The target is a serine/threonine-protein phosphatase from Micrococcales, with the sequence: MPPGCCHPPRARSRPARGTRVRPDVASWGHEVPDPPGGAAVTLTLDTALRSVAGEHRSHNEDSAGCAPGYAFVADGVGGHAGGDVASWTVAHRLMSALAASGPDRFTAEDLRAAVATANADLAERARSDPSLAGMATTFTGVFCAEEAVRVVHIGDSRAYLWRDGEGRRVTRDDSLVQLLVEAGVIDPAEAAHHPRRNVILHCLAGDAEDAAHVTVLEVDARPGDRWLMSTDGLTDYVPEERVLALLGTPGGPEAVAEALVGEALDADAWDNVTVVVADVVAARADAPAGPGGERVRLAGAAADARLPATAG

The starting design is a 67-residue minibinder, with the sequence: SKEVIFGIKKIEIERDGDEKNIRIKRSDDEDDDENDVFVNAAPDPDDGDIRYLVFQFGGKTFTYELQ

Modelled complex:
Amino acid sequence: MPPGCCHPPRARSRPARGTRVRPDVASWGHEVPDPPGGAAVTLTLDTALRSVAGEHRSHNEDSAGCAPGYAFVADGVGGHAGGDVASWTVAHRLMSALAASGPDRFTAEDLRAAVATANADLAERARSDPSLAGMATTFTGVFCAEEAVRVVHIGDSRAYLWRDGEGRRVTRDDSLVQLLVEAGVIDPAEAAHHPRRNVILHCLAGDAEDAAHVTVLEVDARPGDRWLMSTDGLTDYVPEERVLALLGTPGGPEAVAEALVGEALDADAWDNVTVVVADVVAARADAPAGPGGERVRLAGAAADARLPATAG
Amino acid sequence: SKEVIFGIKKIEIERDGDEKNIRIKRSDDEDDDENDVFVNAAPDPDDGDIRYLVFQFGGKTFTYELQ
């Protein structure tokens, strides 16, 4: 079985039976012990967002967002005006739905519902404005849930985890070349440079069936974990082993995010470049515990106040 | 830049020896295969050490030599 397939939910049905999601595969899904007595410890994210149009694009169709309990990227598709509206819509609708749910508990059911709601809004906008027909976006995000991180993914943006001096790709690309690798048609080394590497098979495009292709993974959470979410403007231009090496660089998430974007721009990226670096930290008992919406940050198209709120 | 294959209903994979066929169905109507994406990978009939991938989409055919 290839590693990095949406594996570990498990050789048998996962996740979750009983009181917690428990994966059956030997991955990051172990039961996490309660913290030592009396002290309340909540896991949150110390997050940096960086999103740039790049030197060869007139505008940015990528979006990113974060709050203390989550962080994500969305890579908009659809060309003029459509891709930016798509990534903007999913970012804002998802954040609105999650604010209603509370920021420190994101069940898989809540996350799937929030994504489905955001996807339905894409359908409504496209119906109301024919110039948005064909708009779509990827989505890749991480969500703190008490003792775990849930990874929500559709498309060919990526999430990576750096832990204990090692980094790896957590998500599986919903791309034609990934399908070809899995079918044994091409080698994995050929996928990165394949003439059709830009073809994706699943995304959020307002089709009711899109939600069925959303992957939700559960990974046990540890303070000191570093997550990277990235659109392909990074990974098409910076070799993956270099990306992983940069995640291990000492320093905070801001310095690492700036270095990653800088590497993509130095490689003459011809795409929008968006990275989100999120470090898992233990929140102290006296830390602010407000709703995620109070400390929401946005980048890319999602941060553009001029994008229309109405598609029709 | 990025291209999406919309409306995927089913992905069929068939193996026949060294030949692999992948068909991405885009309609529930079995008689409507006009928009299917078809991928075939097989050895060259004249030189079995050479392999080709044939990709058919939108009425166009693309052929790539595999390494």

The binder's N-terminal loop runs along target residues Asn198 to Cys203, forming backbone hydrogen bonds and placing its own Lys2 among the target's Asp75, Asp156 and Asp232. The binder's strands cover a hydrophobic target surface that includes Leu176, Leu179 and Val185, and extend to the loop carrying Pro195 and Arg196. All structures and binding outcomes described here come from computation rather than experiment. Each variant is made from, and compared with, the current lead, initially the starting design.

With arginine in place of Tyr64, on the binder's fifth strand, predicted affinity decreases. Tyrosine rests against target Pro195 and hydrogen-bonds to Arg196, whereas arginine contacts His194 and Pro195 without that bond. Its loss, together with a new positive charge near Arg196, may account for the result. Tyr64 is retained.

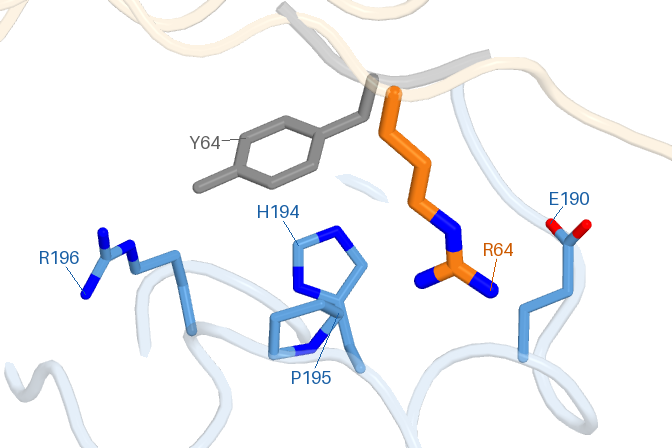
Arginine (orange) in place of binder Tyr64 (gray), with target Glu190, His194, Pro195 and Arg196 (blue). These views use one predicted model apiece and draw its polar contacts as dashes; the discussion ignores those that don't recur across predictions.

Glutamate in place of Phe62, on the same strand, is predicted to be advantageous. The phenyl ring only lies against target Arg196, while the carboxylate forms a salt bridge with it, suggesting that this site rewards a complementary charge. Binder Ile22 and Val39 also gain hydrophobic contacts. This variant becomes the current lead.

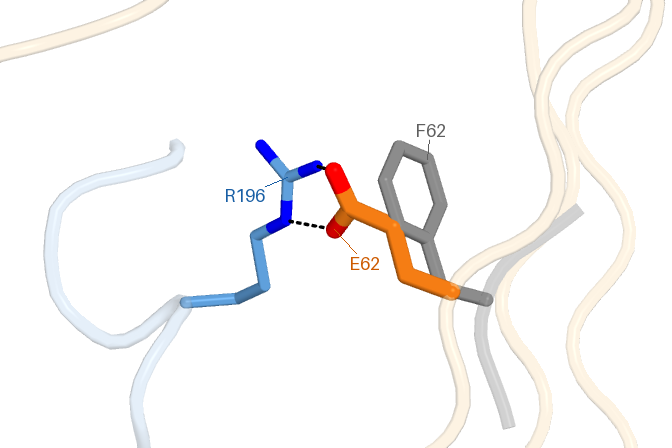
Glutamate in place of binder Phe62, with target Arg196.

At the N-terminus, arginine in place of Ser1 leaves predicted affinity essentially unchanged. Serine grazes target Arg57 and Asn198 in the current lead. In the variant the binder shifts, and residue 1 makes a backbone hydrogen bond to Asn198, as serine does in the starting design. The longer side chain appears to add little and is not adopted.

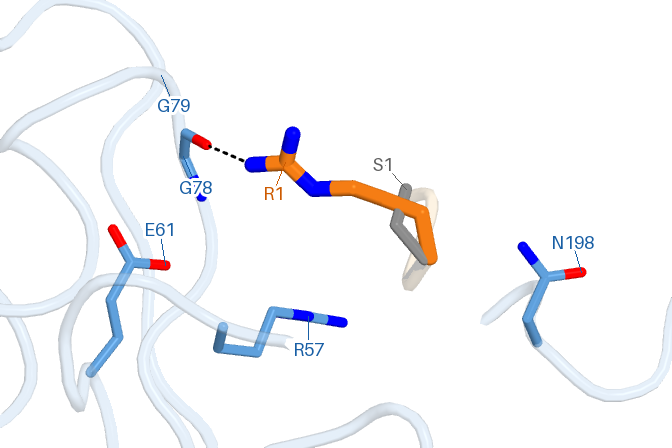
Arginine in place of binder Ser1, with target Arg57, Glu61, Gly78, Gly79 and Asn198.

Valine in place of Phe55, on the fourth strand, is predicted to be damaging. Phenylalanine contacts target Leu176 and Arg196, but valine, perhaps too short to reach them, makes no persistent contact. The current lead stands.

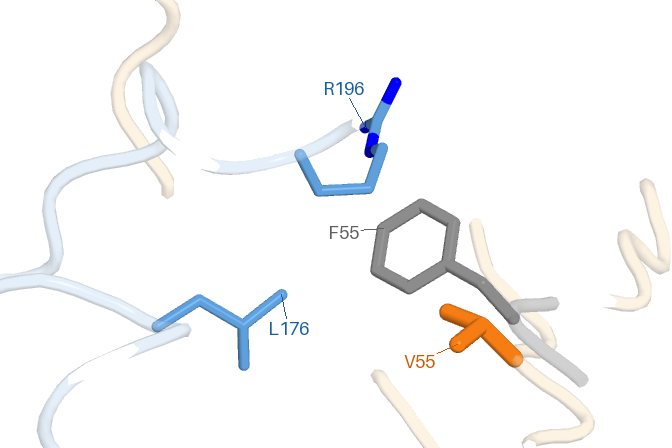
Valine in place of binder Phe55, with target Leu176 and Arg196.

On the second strand, methionine in place of Ile24 is predicted to be tolerated. Isoleucine only brushes target Leu176, Leu179 and Leu201, and the longer methionine settles against the latter two. Contacts lost by binder Ile22 and Val39 may offset this gain, and Ile24 stays.

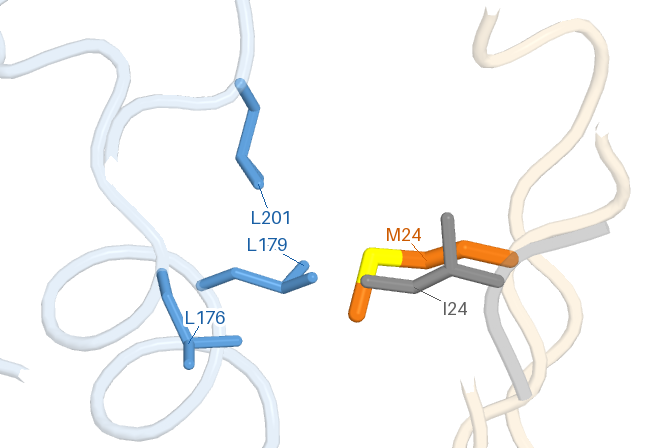
Methionine in place of binder Ile24, with target Leu176, Leu179 and Leu201.

Predicted affinity holds steady with lysine in place of the C-terminal Gln67. Both residues make a backbone hydrogen bond to target Glu190, and the added charge yields no salt bridge. The substitution is set aside.

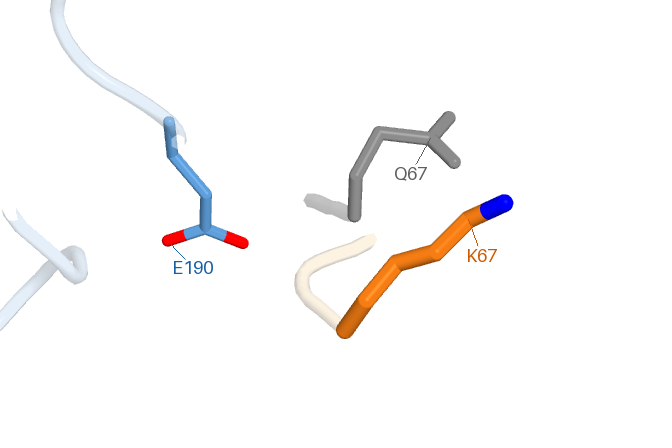
Lysine in place of binder Gln67, with target Glu190.

Aspartate in place of Glu3, combined with tyrosine in place of Val4, decreases predicted affinity. In this N-terminal loop, the shorter aspartate preserves the backbone bonds to target Asn198 and Ile200 but loses the salt bridge to Arg196. Tyrosine leaves target Val77 and spreads onto Leu201, His202 and Ala205, while the binder shifts and its Ile5 and Phe6 lose contacts. Either substitution could be responsible, and neither is kept.

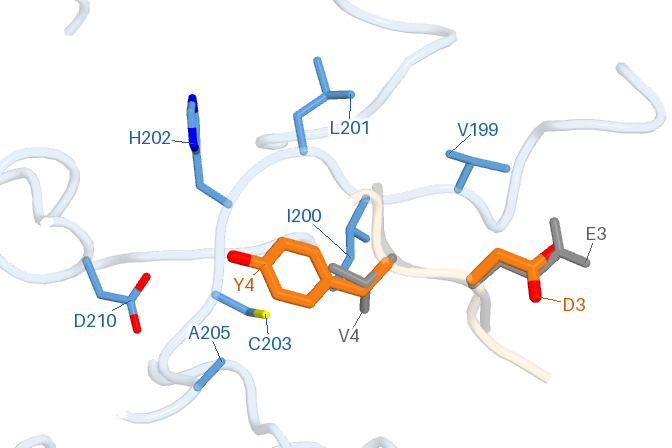
Aspartate and tyrosine in place of binder Glu3 and Val4, with target Val199 to Cys203, Ala205 and Asp210.

With isoleucine in place of Lys20, on the second strand, predicted affinity increases. Lysine hydrogen-bonds to the backbone of target Ala183 and Gly184 and leans on Val185. Isoleucine keeps only the Val185 contact, while binder Arg15 takes over bonding to Ala183. A compact nonpolar side chain plausibly suits Val185 when another residue can satisfy the nearby backbone. The substitution is carried forward.

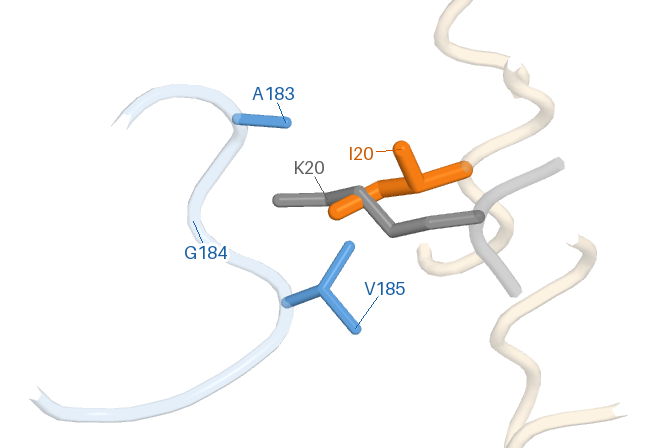
Isoleucine in place of binder Lys20, with target Ala183, Gly184 and Val185.

Methionine in place of Phe57, on the fourth strand, is predicted to be neutral. Consistent with this, neither side chain engages the target persistently, and the current lead keeps Phe57.

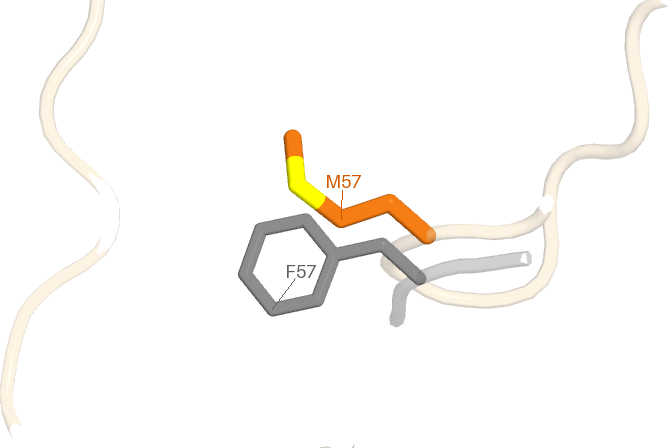
Methionine in place of binder Phe57, with no target residue near enough to be drawn.

Isoleucine in place of Phe55 is predicted to be advantageous and enters the current lead. The contacts do not readily explain this, since isoleucine only skims target Leu176 and Arg196, against which the ring packs. Binder Tyr64 does gain a contact with target His194. Given the result for valine, one possibility is that isoleucine lets its neighbours settle while retaining just enough reach.

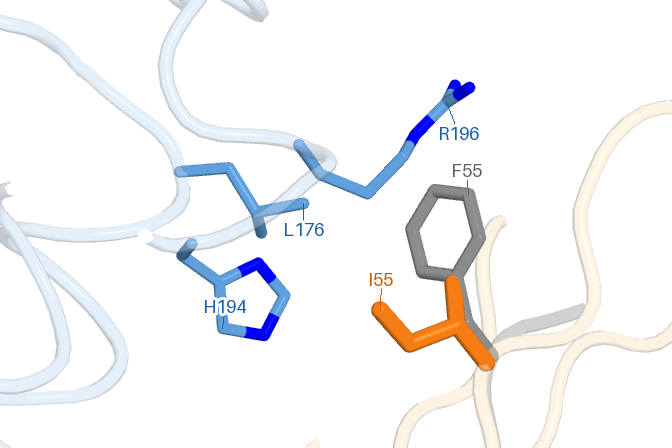
Isoleucine in place of binder Phe55, with target Leu176, His194 and Arg196.

A variant with tyrosine in place of Ile20 and leucine in place of Arg51 has lower predicted affinity. Tyrosine covers target Gly184 as well as Val185, while position 51, on the fourth strand, remains in marginal contact with Val185. Despite some new packing elsewhere, the binder loses the Arg15 hydrogen bond and contacts made by Ile24 and Ala41. The ring may crowd this patch, but its effect cannot be separated from that of the leucine. Both are discarded.

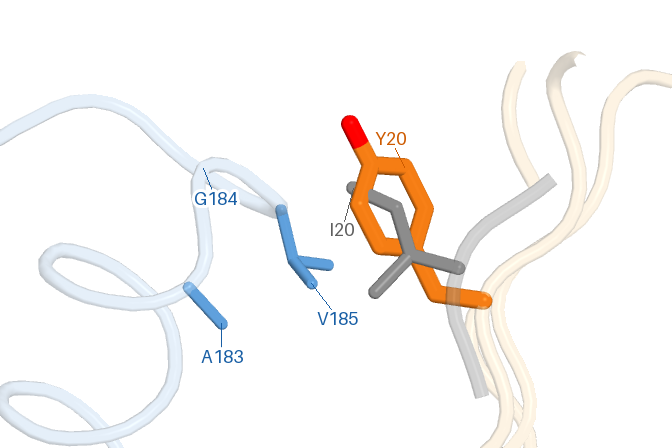
Tyrosine in place of binder Ile20, with target Ala183, Gly184 and Val185.

Isoleucine in place of Val4 is predicted to be tolerated. It maintains the contacts with target Ile200 and Cys203 and also reaches Val77. The site seems to accept a slightly larger aliphatic group without rewarding it, so Val4 remains.

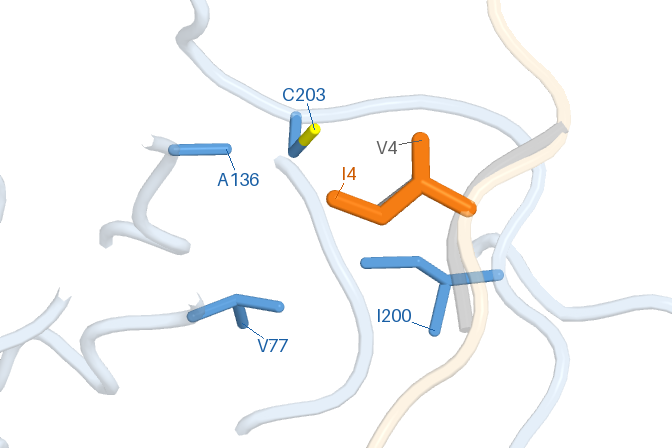
Isoleucine in place of binder Val4, with target Val77, Ala136, Ile200 and Cys203.

Together, serine in place of Phe57 and lysine in place of Glu62 are predicted to be damaging. Serine gives up a glancing contact with target Arg196, and lysine replaces the salt bridge to that residue with a nearby positive charge. Repulsion is a likely cause, in keeping with the earlier benefit of glutamate, although serine may contribute. The current lead is unchanged.

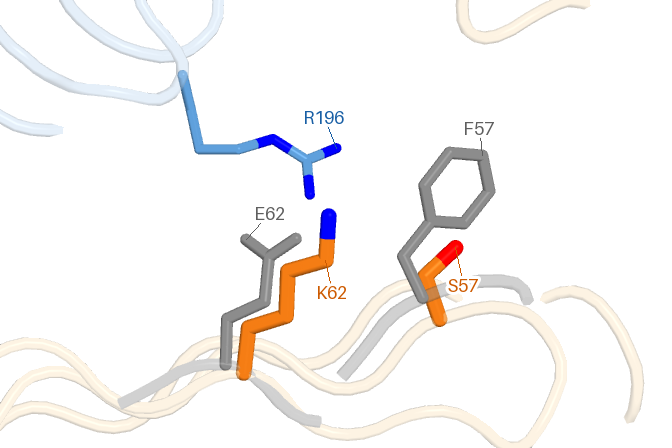
Serine and lysine in place of binder Phe57 and Glu62, with target Arg196.

Alanine in place of Lys2 makes little difference to predicted affinity. It still touches target Val77 and Ile200 but forfeits the salt bridges to Asp75, Asp156 and Asp232. The contacts alone would suggest a penalty; the cost of removing water from these charges may cancel their attraction. Lys2 is retained.

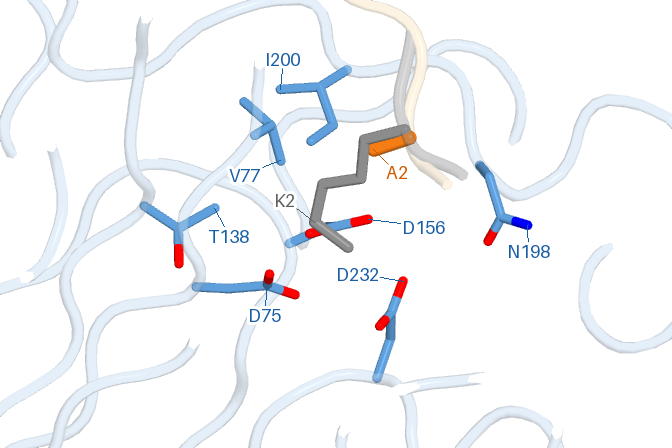
Alanine in place of binder Lys2, with target residues including Asp75, Val77, Asp156, Ile200 and Asp232.

With proline in place of Gly48 and methionine in place of Phe57, predicted affinity increases, and both are adopted. Loop position 48 makes no lasting target contact as either residue, though proline may stiffen the loop. Methionine exchanges the ring's faint contact with target Arg196 for packing against Val199. Because methionine alone is neutral in the earlier Phe55 background, the gain could reflect the proline, a better fit beside Ile55, or both.

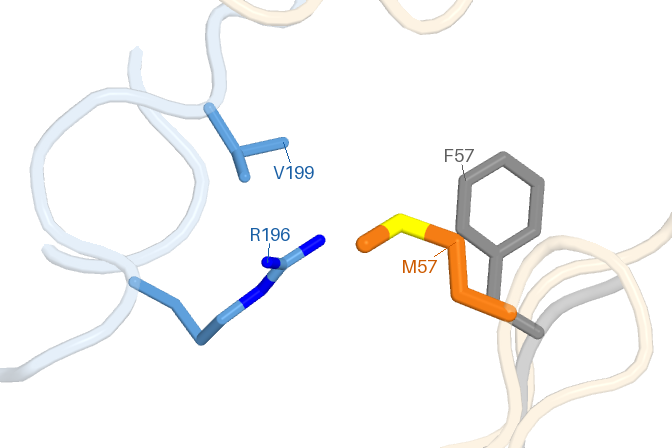
Methionine in place of binder Phe57, with target Arg196 and Val199.

This last variant is the best overall, with a confidently modelled interface and a far better predicted outcome than the starting design. It carries Ile20, Pro48, Ile55, Met57 and Glu62, giving the sequence: SKEVIFGIKKIEIERDGDEINIRIKRSDDEDDDENDVFVNAAPDPDDPDIRYLVIQMGGKTETYELQ

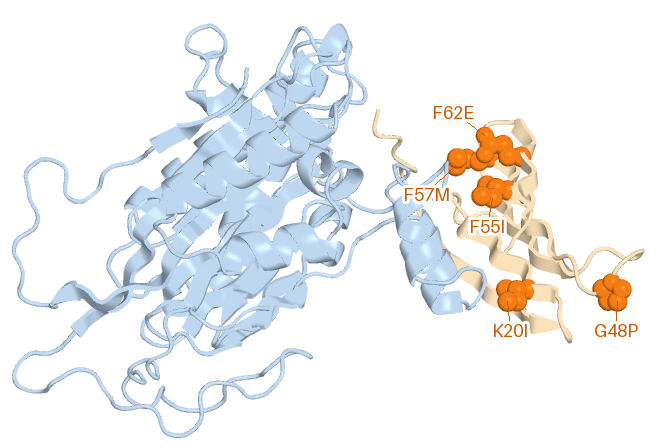
The final complex, with the target in pale blue, the binder in pale orange and the side chains that differ from the start as orange spheres.

Overall, the predictions favor a binder whose Glu3 and Ile5 pair with the target backbone at Asn198 and Ile200, with valine or isoleucine between them at position 4. On the strands, they favor glutamate at 62 opposite target Arg196, isoleucine at 20 against Val185, isoleucine at 55 near Leu176, and tyrosine at 64 over His194 and Pro195. Pro48 and Met57 are supported as a pair, whereas the terminal side chains and the Lys2 salt bridges appear to matter little. The predictions disfavor added positive charge near target Arg196 and a side chain as small as valine at binder position 55. On the weaker evidence of paired substitutions, they also argue against bulky aromatics at positions 4 and 20 and a shorter acid at position 3.